Side-chain changes in a nanobody designed against Lar

A proline set within a helix, among isoleucines near the N terminus, is the most distinctive residue of the surface considered here. The target is the restriction alleviation protein Lar from Lachnospiraceae, and the binder is a 118-residue nanobody. All structures and binding effects described here are computed, not measured.

Target sequence: MRKEWIDIIPQIANDFDSIHQIKCPNCGKNEMEYIYIGDKKTKIGYLQIWCNECLKGIYVSRAVAPQNARFVTYDDDLKNIVPKYEFIEG

Starting binder sequence: QVQLVESGGGLVQPGGSLRLSCAASGFKFYFYRLNWYRQVPGQGLEWVTSIGSNGRTYYADSVKGRFTVSRDNPKSTVSLQMNSLKPEDTGVYYCMADRGFNPEYGHWGQGTQVTVSS

Residues are numbered sequentially along each chain, not by an antibody scheme. Every change is made in the binder, and each variant is compared with the baseline, the best design so far. The first baseline is the starting nanobody, which has no reliable placement on Lar.

For the binder in complex with Lar, F101W with P103G is predicted to reduce affinity. Both positions lie in CDR3, the third binding loop, where one aromatic ring grows and a rigid proline gives way to flexible glycine. Placement is uncertain before and after, so contacts cannot explain the result.

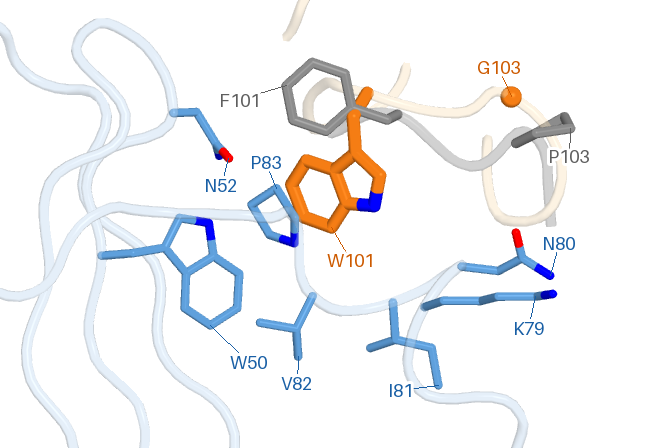
F101W and P103G near target W50, N80 and I81, with the old binder laid onto the new pose, old side chains gray, new ones orange and target residues blue. Each close-up shows one of several predicted models, with close polar atoms joined by dashes; the description keeps to bonds found in a majority of the models.

When F101Y and N102F are put into the binder, predicted affinity falls. The loop now carries adjacent aromatic rings, which offer surface for burial, yet no defined complex emerges. The starting design remains the baseline.

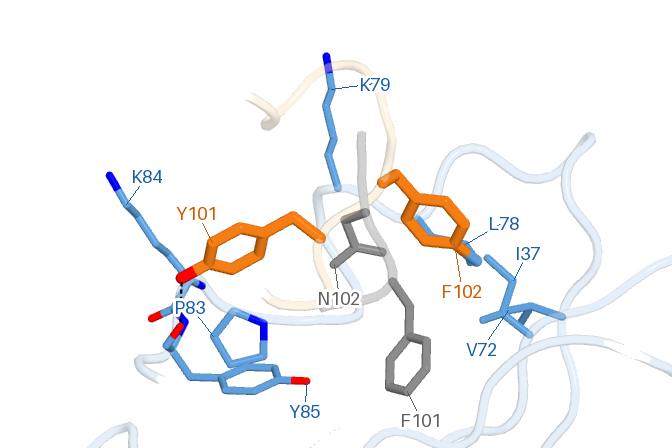
F101Y and N102F near target I37, P83 and Y85, with the old binder laid onto the new pose.

Following F101V and E104M, the modelled complex is far more stable. The binder now has a defined placement, with its M104 lying against target I9, Y36, L47, A63 and P66, while its V101 makes no consistent contact. This largely nonpolar patch plausibly suits methionine better than glutamate, whose charge is costly to bury, although neither change is tested alone. Both are carried forward.

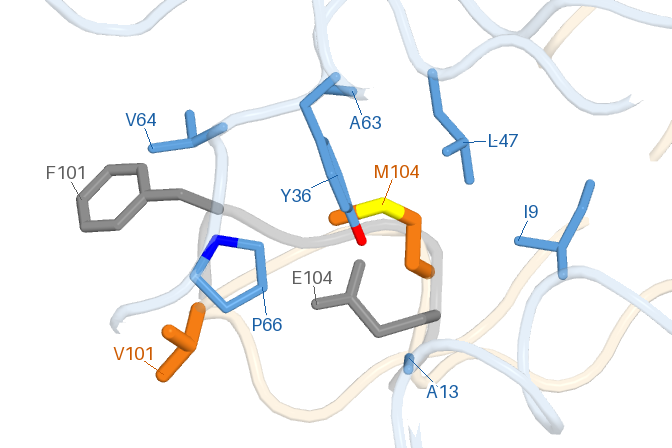
F101V and E104M with target I9, Y36, L47, A63 and P66.

As a result of P103N and Y105E, much predicted affinity is lost. In the baseline, binder P103 only grazes target R62, but binder Y105 rests on target A13 and N14 and hydrogen-bonds to the A13 backbone. The variant cannot be placed reliably. Loss of the ring's contacts, the new charge or a looser loop could each contribute.

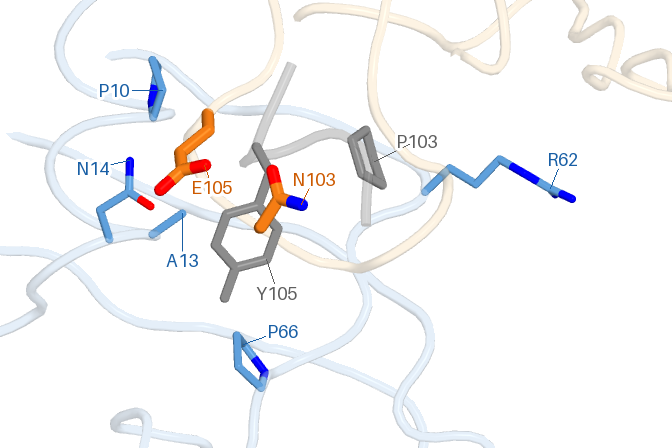
P103N and Y105E laid onto the earlier pose, near target A13, N14 and R62.

The P103R variant is expected to reduce affinity sharply. Proline's slight contact with target R62 seems little to give up, yet the complex loses its defined arrangement. Proline may matter for restraining the CDR3 backbone, and an arginine here could also be repelled by the target's arginine.

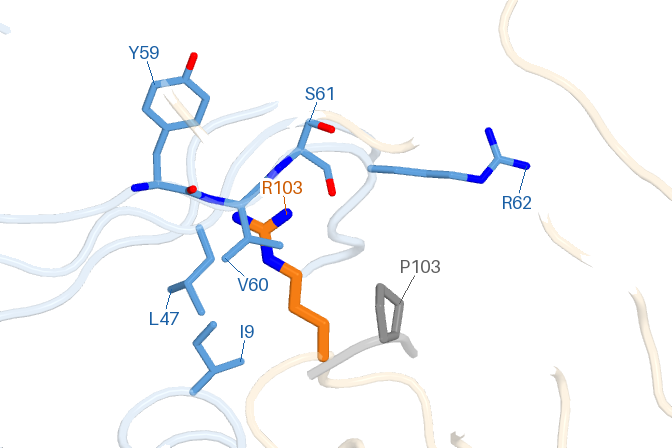
P103R laid onto the earlier pose, near target V60, S61 and R62.

With N102K and G106R in the binder, predicted affinity falls steeply. Binder N102 had only brushed target V64 and P66, and binder G106 had brushed target P10. With long, positively charged side chains at both positions, no dependable binding mode remains. Crowding is a possible cause, but such light contacts do not identify it.

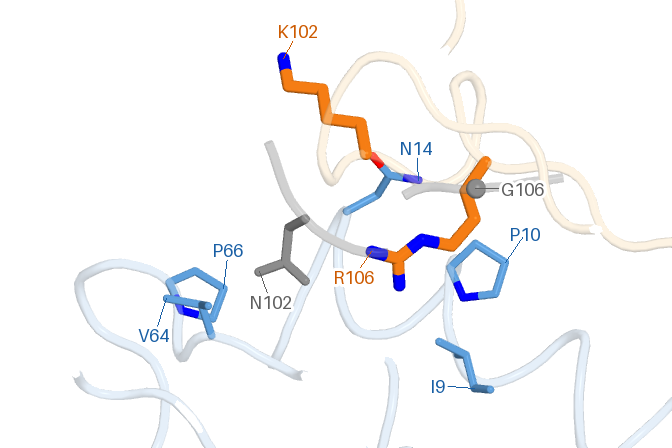
N102K and G106R laid onto the earlier pose, near target P10, V64 and P66.

Following M104G and G106Y, the computed complex is much less stable. Glycine removes the side chain that lay against target I9, L47 and their neighbours, while tyrosine adds a large ring beside target P10. The binder's position becomes uncertain, perhaps because one spot is emptied as another is overfilled.

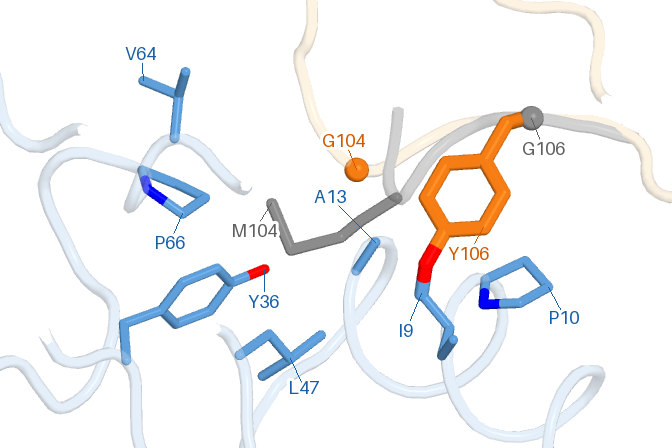
M104G and G106Y with target I9, P10, Y36, L47 and P66.

As a result of Y105L and G106D, modelled affinity drops a long way. Leucine cannot reproduce tyrosine's hydrogen bond to the target A13 backbone, and aspartate brings a charge toward the nonpolar ring of target P10. The variant has no settled placement, and the two effects cannot be separated here.

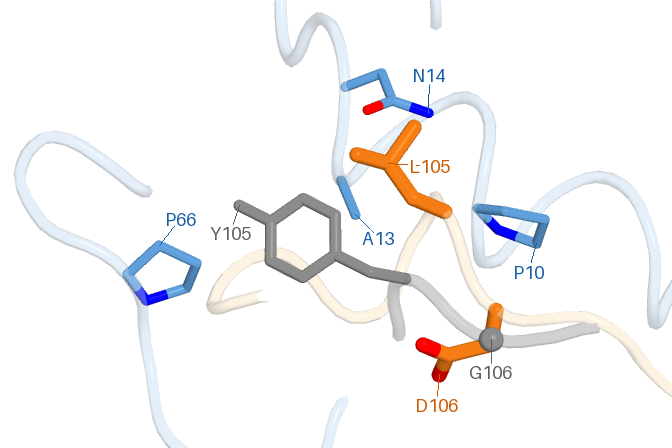
Y105L and G106D laid onto the earlier pose, near target P10, A13 and N14.

For the binder in complex with Lar, Y105G is predicted to enhance affinity greatly. Tyrosine's packing and its bond to target A13 disappear, and the backbone of binder G105 hydrogen-bonds to target N14 instead. Binder N102 also gains a hydrogen bond to N14, and the binder's framework residue W108 settles against target P10. Removing the ring seems to let the loop sit closer to the helix, so even a side chain with good contacts can obstruct a better arrangement. This variant becomes the baseline.

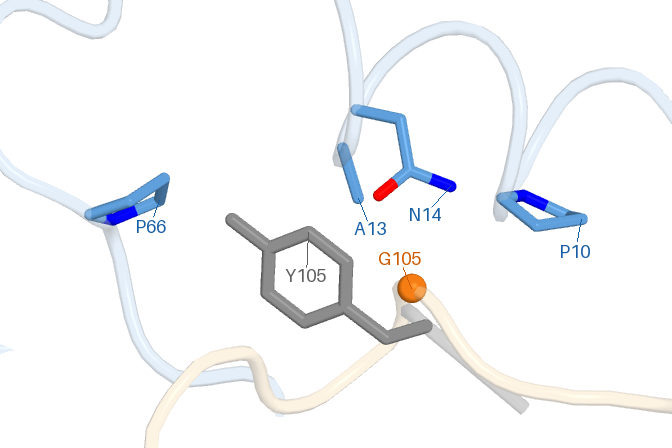
Y105G with target P10, A13 and N14.

When N102K and G105R are introduced, expected affinity falls markedly. Both of the replaced residues hydrogen-bond to target N14 in the baseline, and the variant has no trustworthy placement. Lysine is probably a poor substitute for the short amide, while arginine restores bulk where its removal had helped.

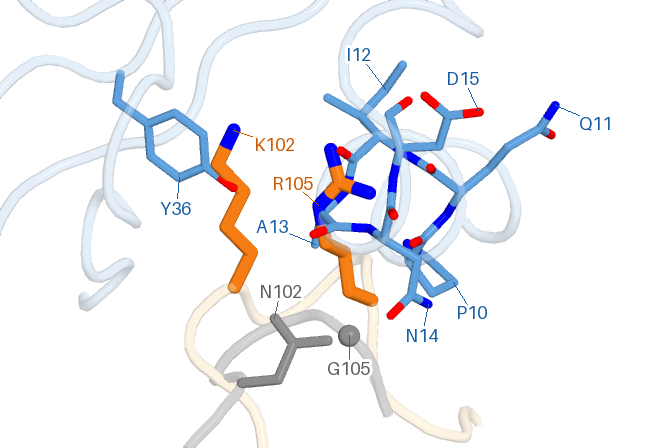
N102K and G105R laid onto the earlier pose, near target A13, N14 and D15.

Following M104G and G105L, the predicted complex is less stable. In the current baseline, binder M104 lies against target I9, V60 and A63, whereas glycine only skims I9, P10 and A13. Binder L105 makes slight contact with target A13, and the hydrogen bonds from binder positions 102 and 105 to target N14 are gone. Weaker packing and lost polar contacts may both count.

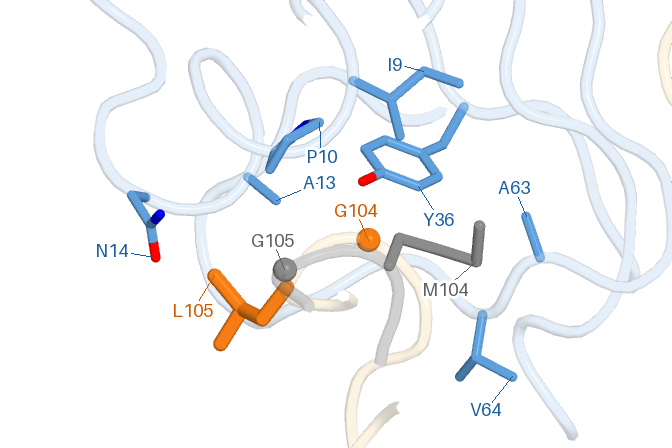
M104G and G105L with target I9, A13, N14 and A63.

As a result of G106D alone, a large loss of affinity is predicted. Glycine lies just within reach of target P10, and with aspartate the binder no longer docks in a defined way. This isolates a change made earlier as part of a pair. The position may lack room for a side chain, or need a backbone shape that glycine adopts most easily.

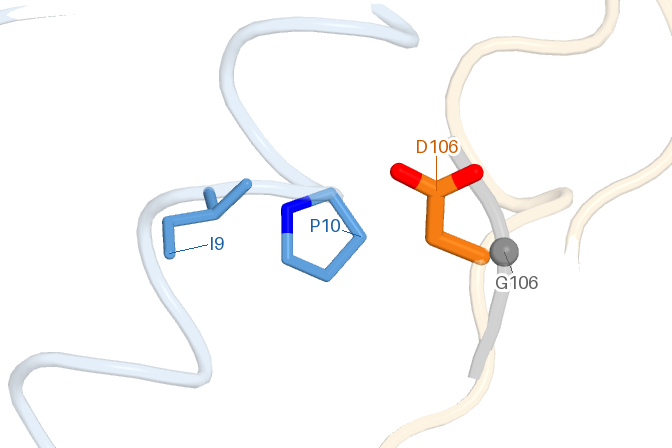
G106D laid onto the earlier pose, near target I9 and P10.

The variant combining M104I and G105Q is computed to reduce affinity. Isoleucine only grazes target P10 and A13, without methionine's packing against I9, V60 and A63. Glutamine lightly touches target P10 and N14, and the loop's hydrogen bonds to N14 are lost. A side chain at binder position 105 may displace the loop, so the result need not reflect on isoleucine itself.

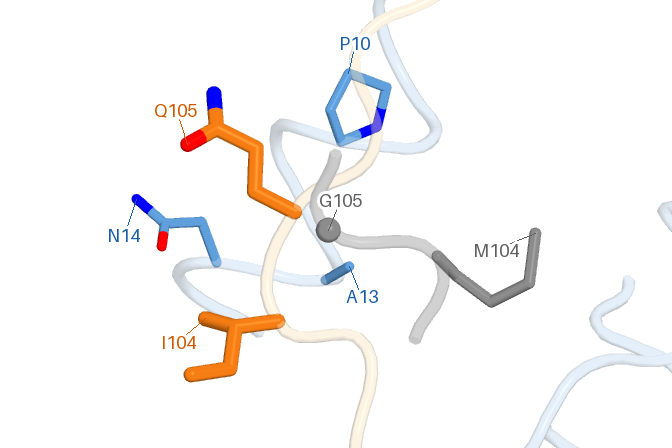
M104I and G105Q near target P10, A13 and N14, with the old binder laid onto the new pose.

When S53R and M104V are put into the binder, predicted affinity rises. Binder position 53, in CDR2, has no consistent target contact as either serine or arginine. Valine meets the same target residues as methionine, I9, V60 and A63, and may cover them with less loss of side-chain freedom. The contacts do not show which change is responsible, and both enter the baseline.

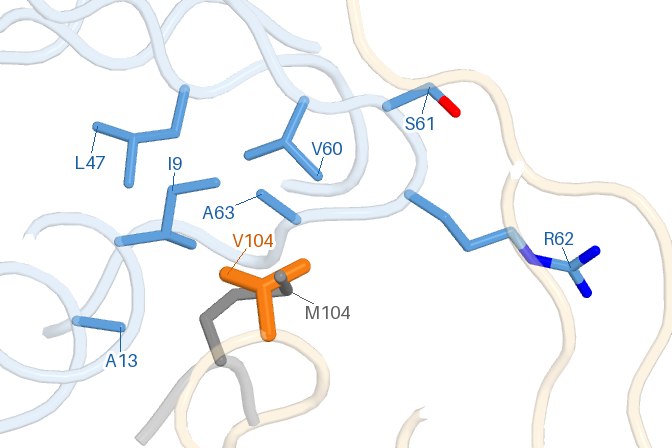
M104V with target I9, L47, V60 and A63.

Following P103T and G105L, the modelled complex is far less stable. Binder P103 now sits against target V64, whereas threonine only brushes A63 and V64. Leucine does pack against target P10, A13 and N14, but the backbone bond to N14 goes, and binder N102 loses both its packing on A13 and its bond to N14. The added nonpolar contact apparently fails to repay these losses.

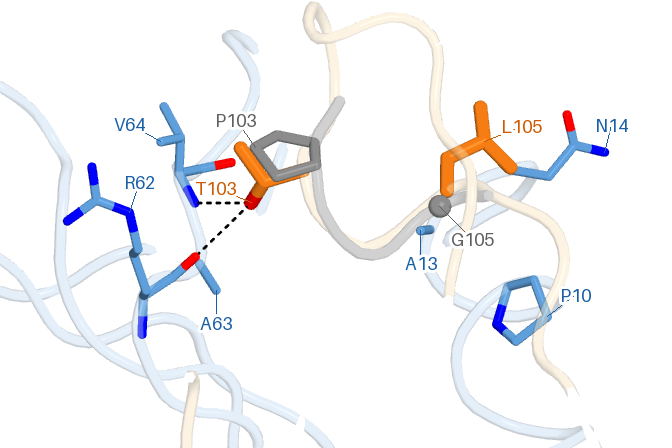
P103T and G105L with target P10, A13, N14 and V64.

As a result of V104T and G106D, expected affinity declines sharply. Threonine resembles valine in shape but brings a hydroxyl to the nonpolar patch of target I9, V60 and A63, and the binder's placement becomes unreliable. Aspartate beside target P10 had that effect on its own, so the cost of threonine remains unknown.

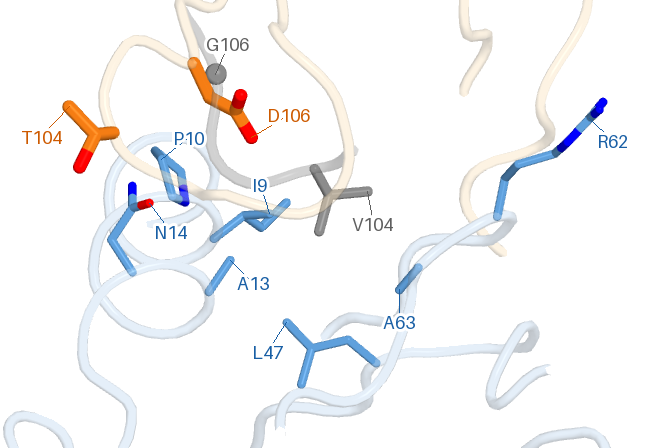
V104T and G106D laid onto the earlier pose, near target I9, P10 and A63.

For the binder in complex with Lar, V104N with G105W is predicted to reduce affinity greatly. A polar amide replaces the valine facing target I9, V60 and A63, and the largest side chain replaces the glycine bonded to target N14. No defined complex results, consistent with a polarity mismatch, crowding or both.

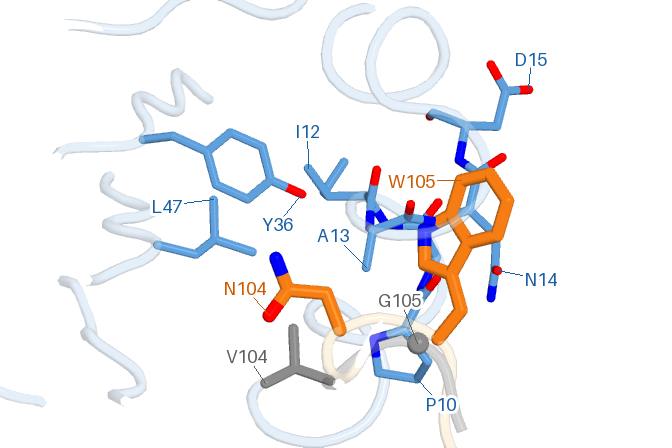
V104N and G105W laid onto the earlier pose, near target A13, N14 and L47.

When V104G and G105Y are introduced, computed affinity falls steeply. Glycine keeps only faint contact with target I9, P10 and A13. Tyrosine again rests on A13 and bonds to its backbone, but binder N102 loses its hold on A13, and the loop's bonds to target N14 disappear. Binder Y37 and N102 gain hydrogen bonds to the backbones of target R62 and V64, respectively, and binder P103 meets target A63. These gains suggest a shifted interface that does not compensate for what is given up.

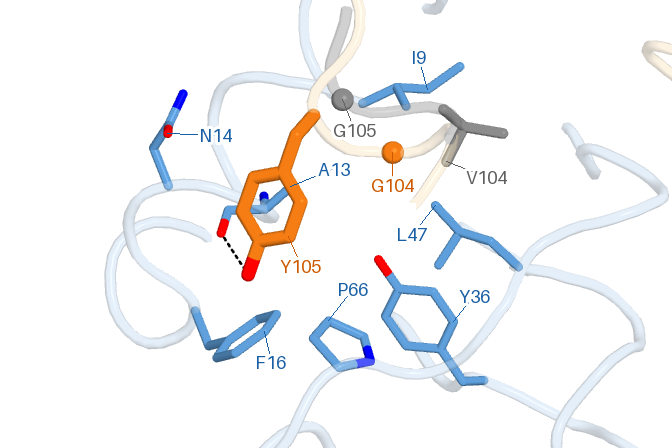
V104G and G105Y with target I9, A13 and N14.

The best design overall is the baseline obtained with S53R and M104V. It differs from the start by S53R, F101V, E104V and Y105G, and is predicted to bind far better, through a confidently modelled interface.

Final binder sequence: QVQLVESGGGLVQPGGSLRLSCAASGFKFYFYRLNWYRQVPGQGLEWVTSIGRNGRTYYADSVKGRFTVSRDNPKSTVSLQMNSLKPEDTGVYYCMADRGVNPVGGHWGQGTQVTVSS

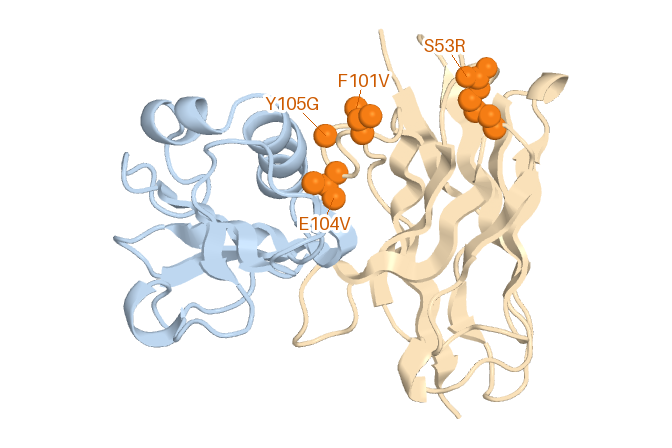
The whole final complex, with Lar pale blue, the binder pale orange and side chains that differ from the start as orange spheres.

The predictions favor a binder that engages Lar with its framework as well as CDR3. Binder L45 and W108 together cover target M1, I6, I9, P10 and V60. Binder Y37 and G44 through W47 hydrogen-bond along the target strand at Y59 and S61, with L45 pairing backbone to backbone. Binder Q39, G42, Y94 and Q110 reach the target's chain ends. These framework positions are never varied, so their importance is inferred from contacts alone.

Within CDR3, the predictions favor a nonpolar side chain at 104, valine in the best design, against target I9, V60 and A63. They favor asparagine at 102 for hydrogen bonds to target A13 and N14, proline at 103 against target V64, glycine at 105 for a backbone bond to N14, and glycine at 106 beside target P10. Single changes argue against arginine at 103, tyrosine at 105 and aspartate at 106. Paired changes suggest, less directly, avoiding glycine or polar residues at 104, lysine at 102 and added bulk at either glycine, where the loop runs along the target's helix.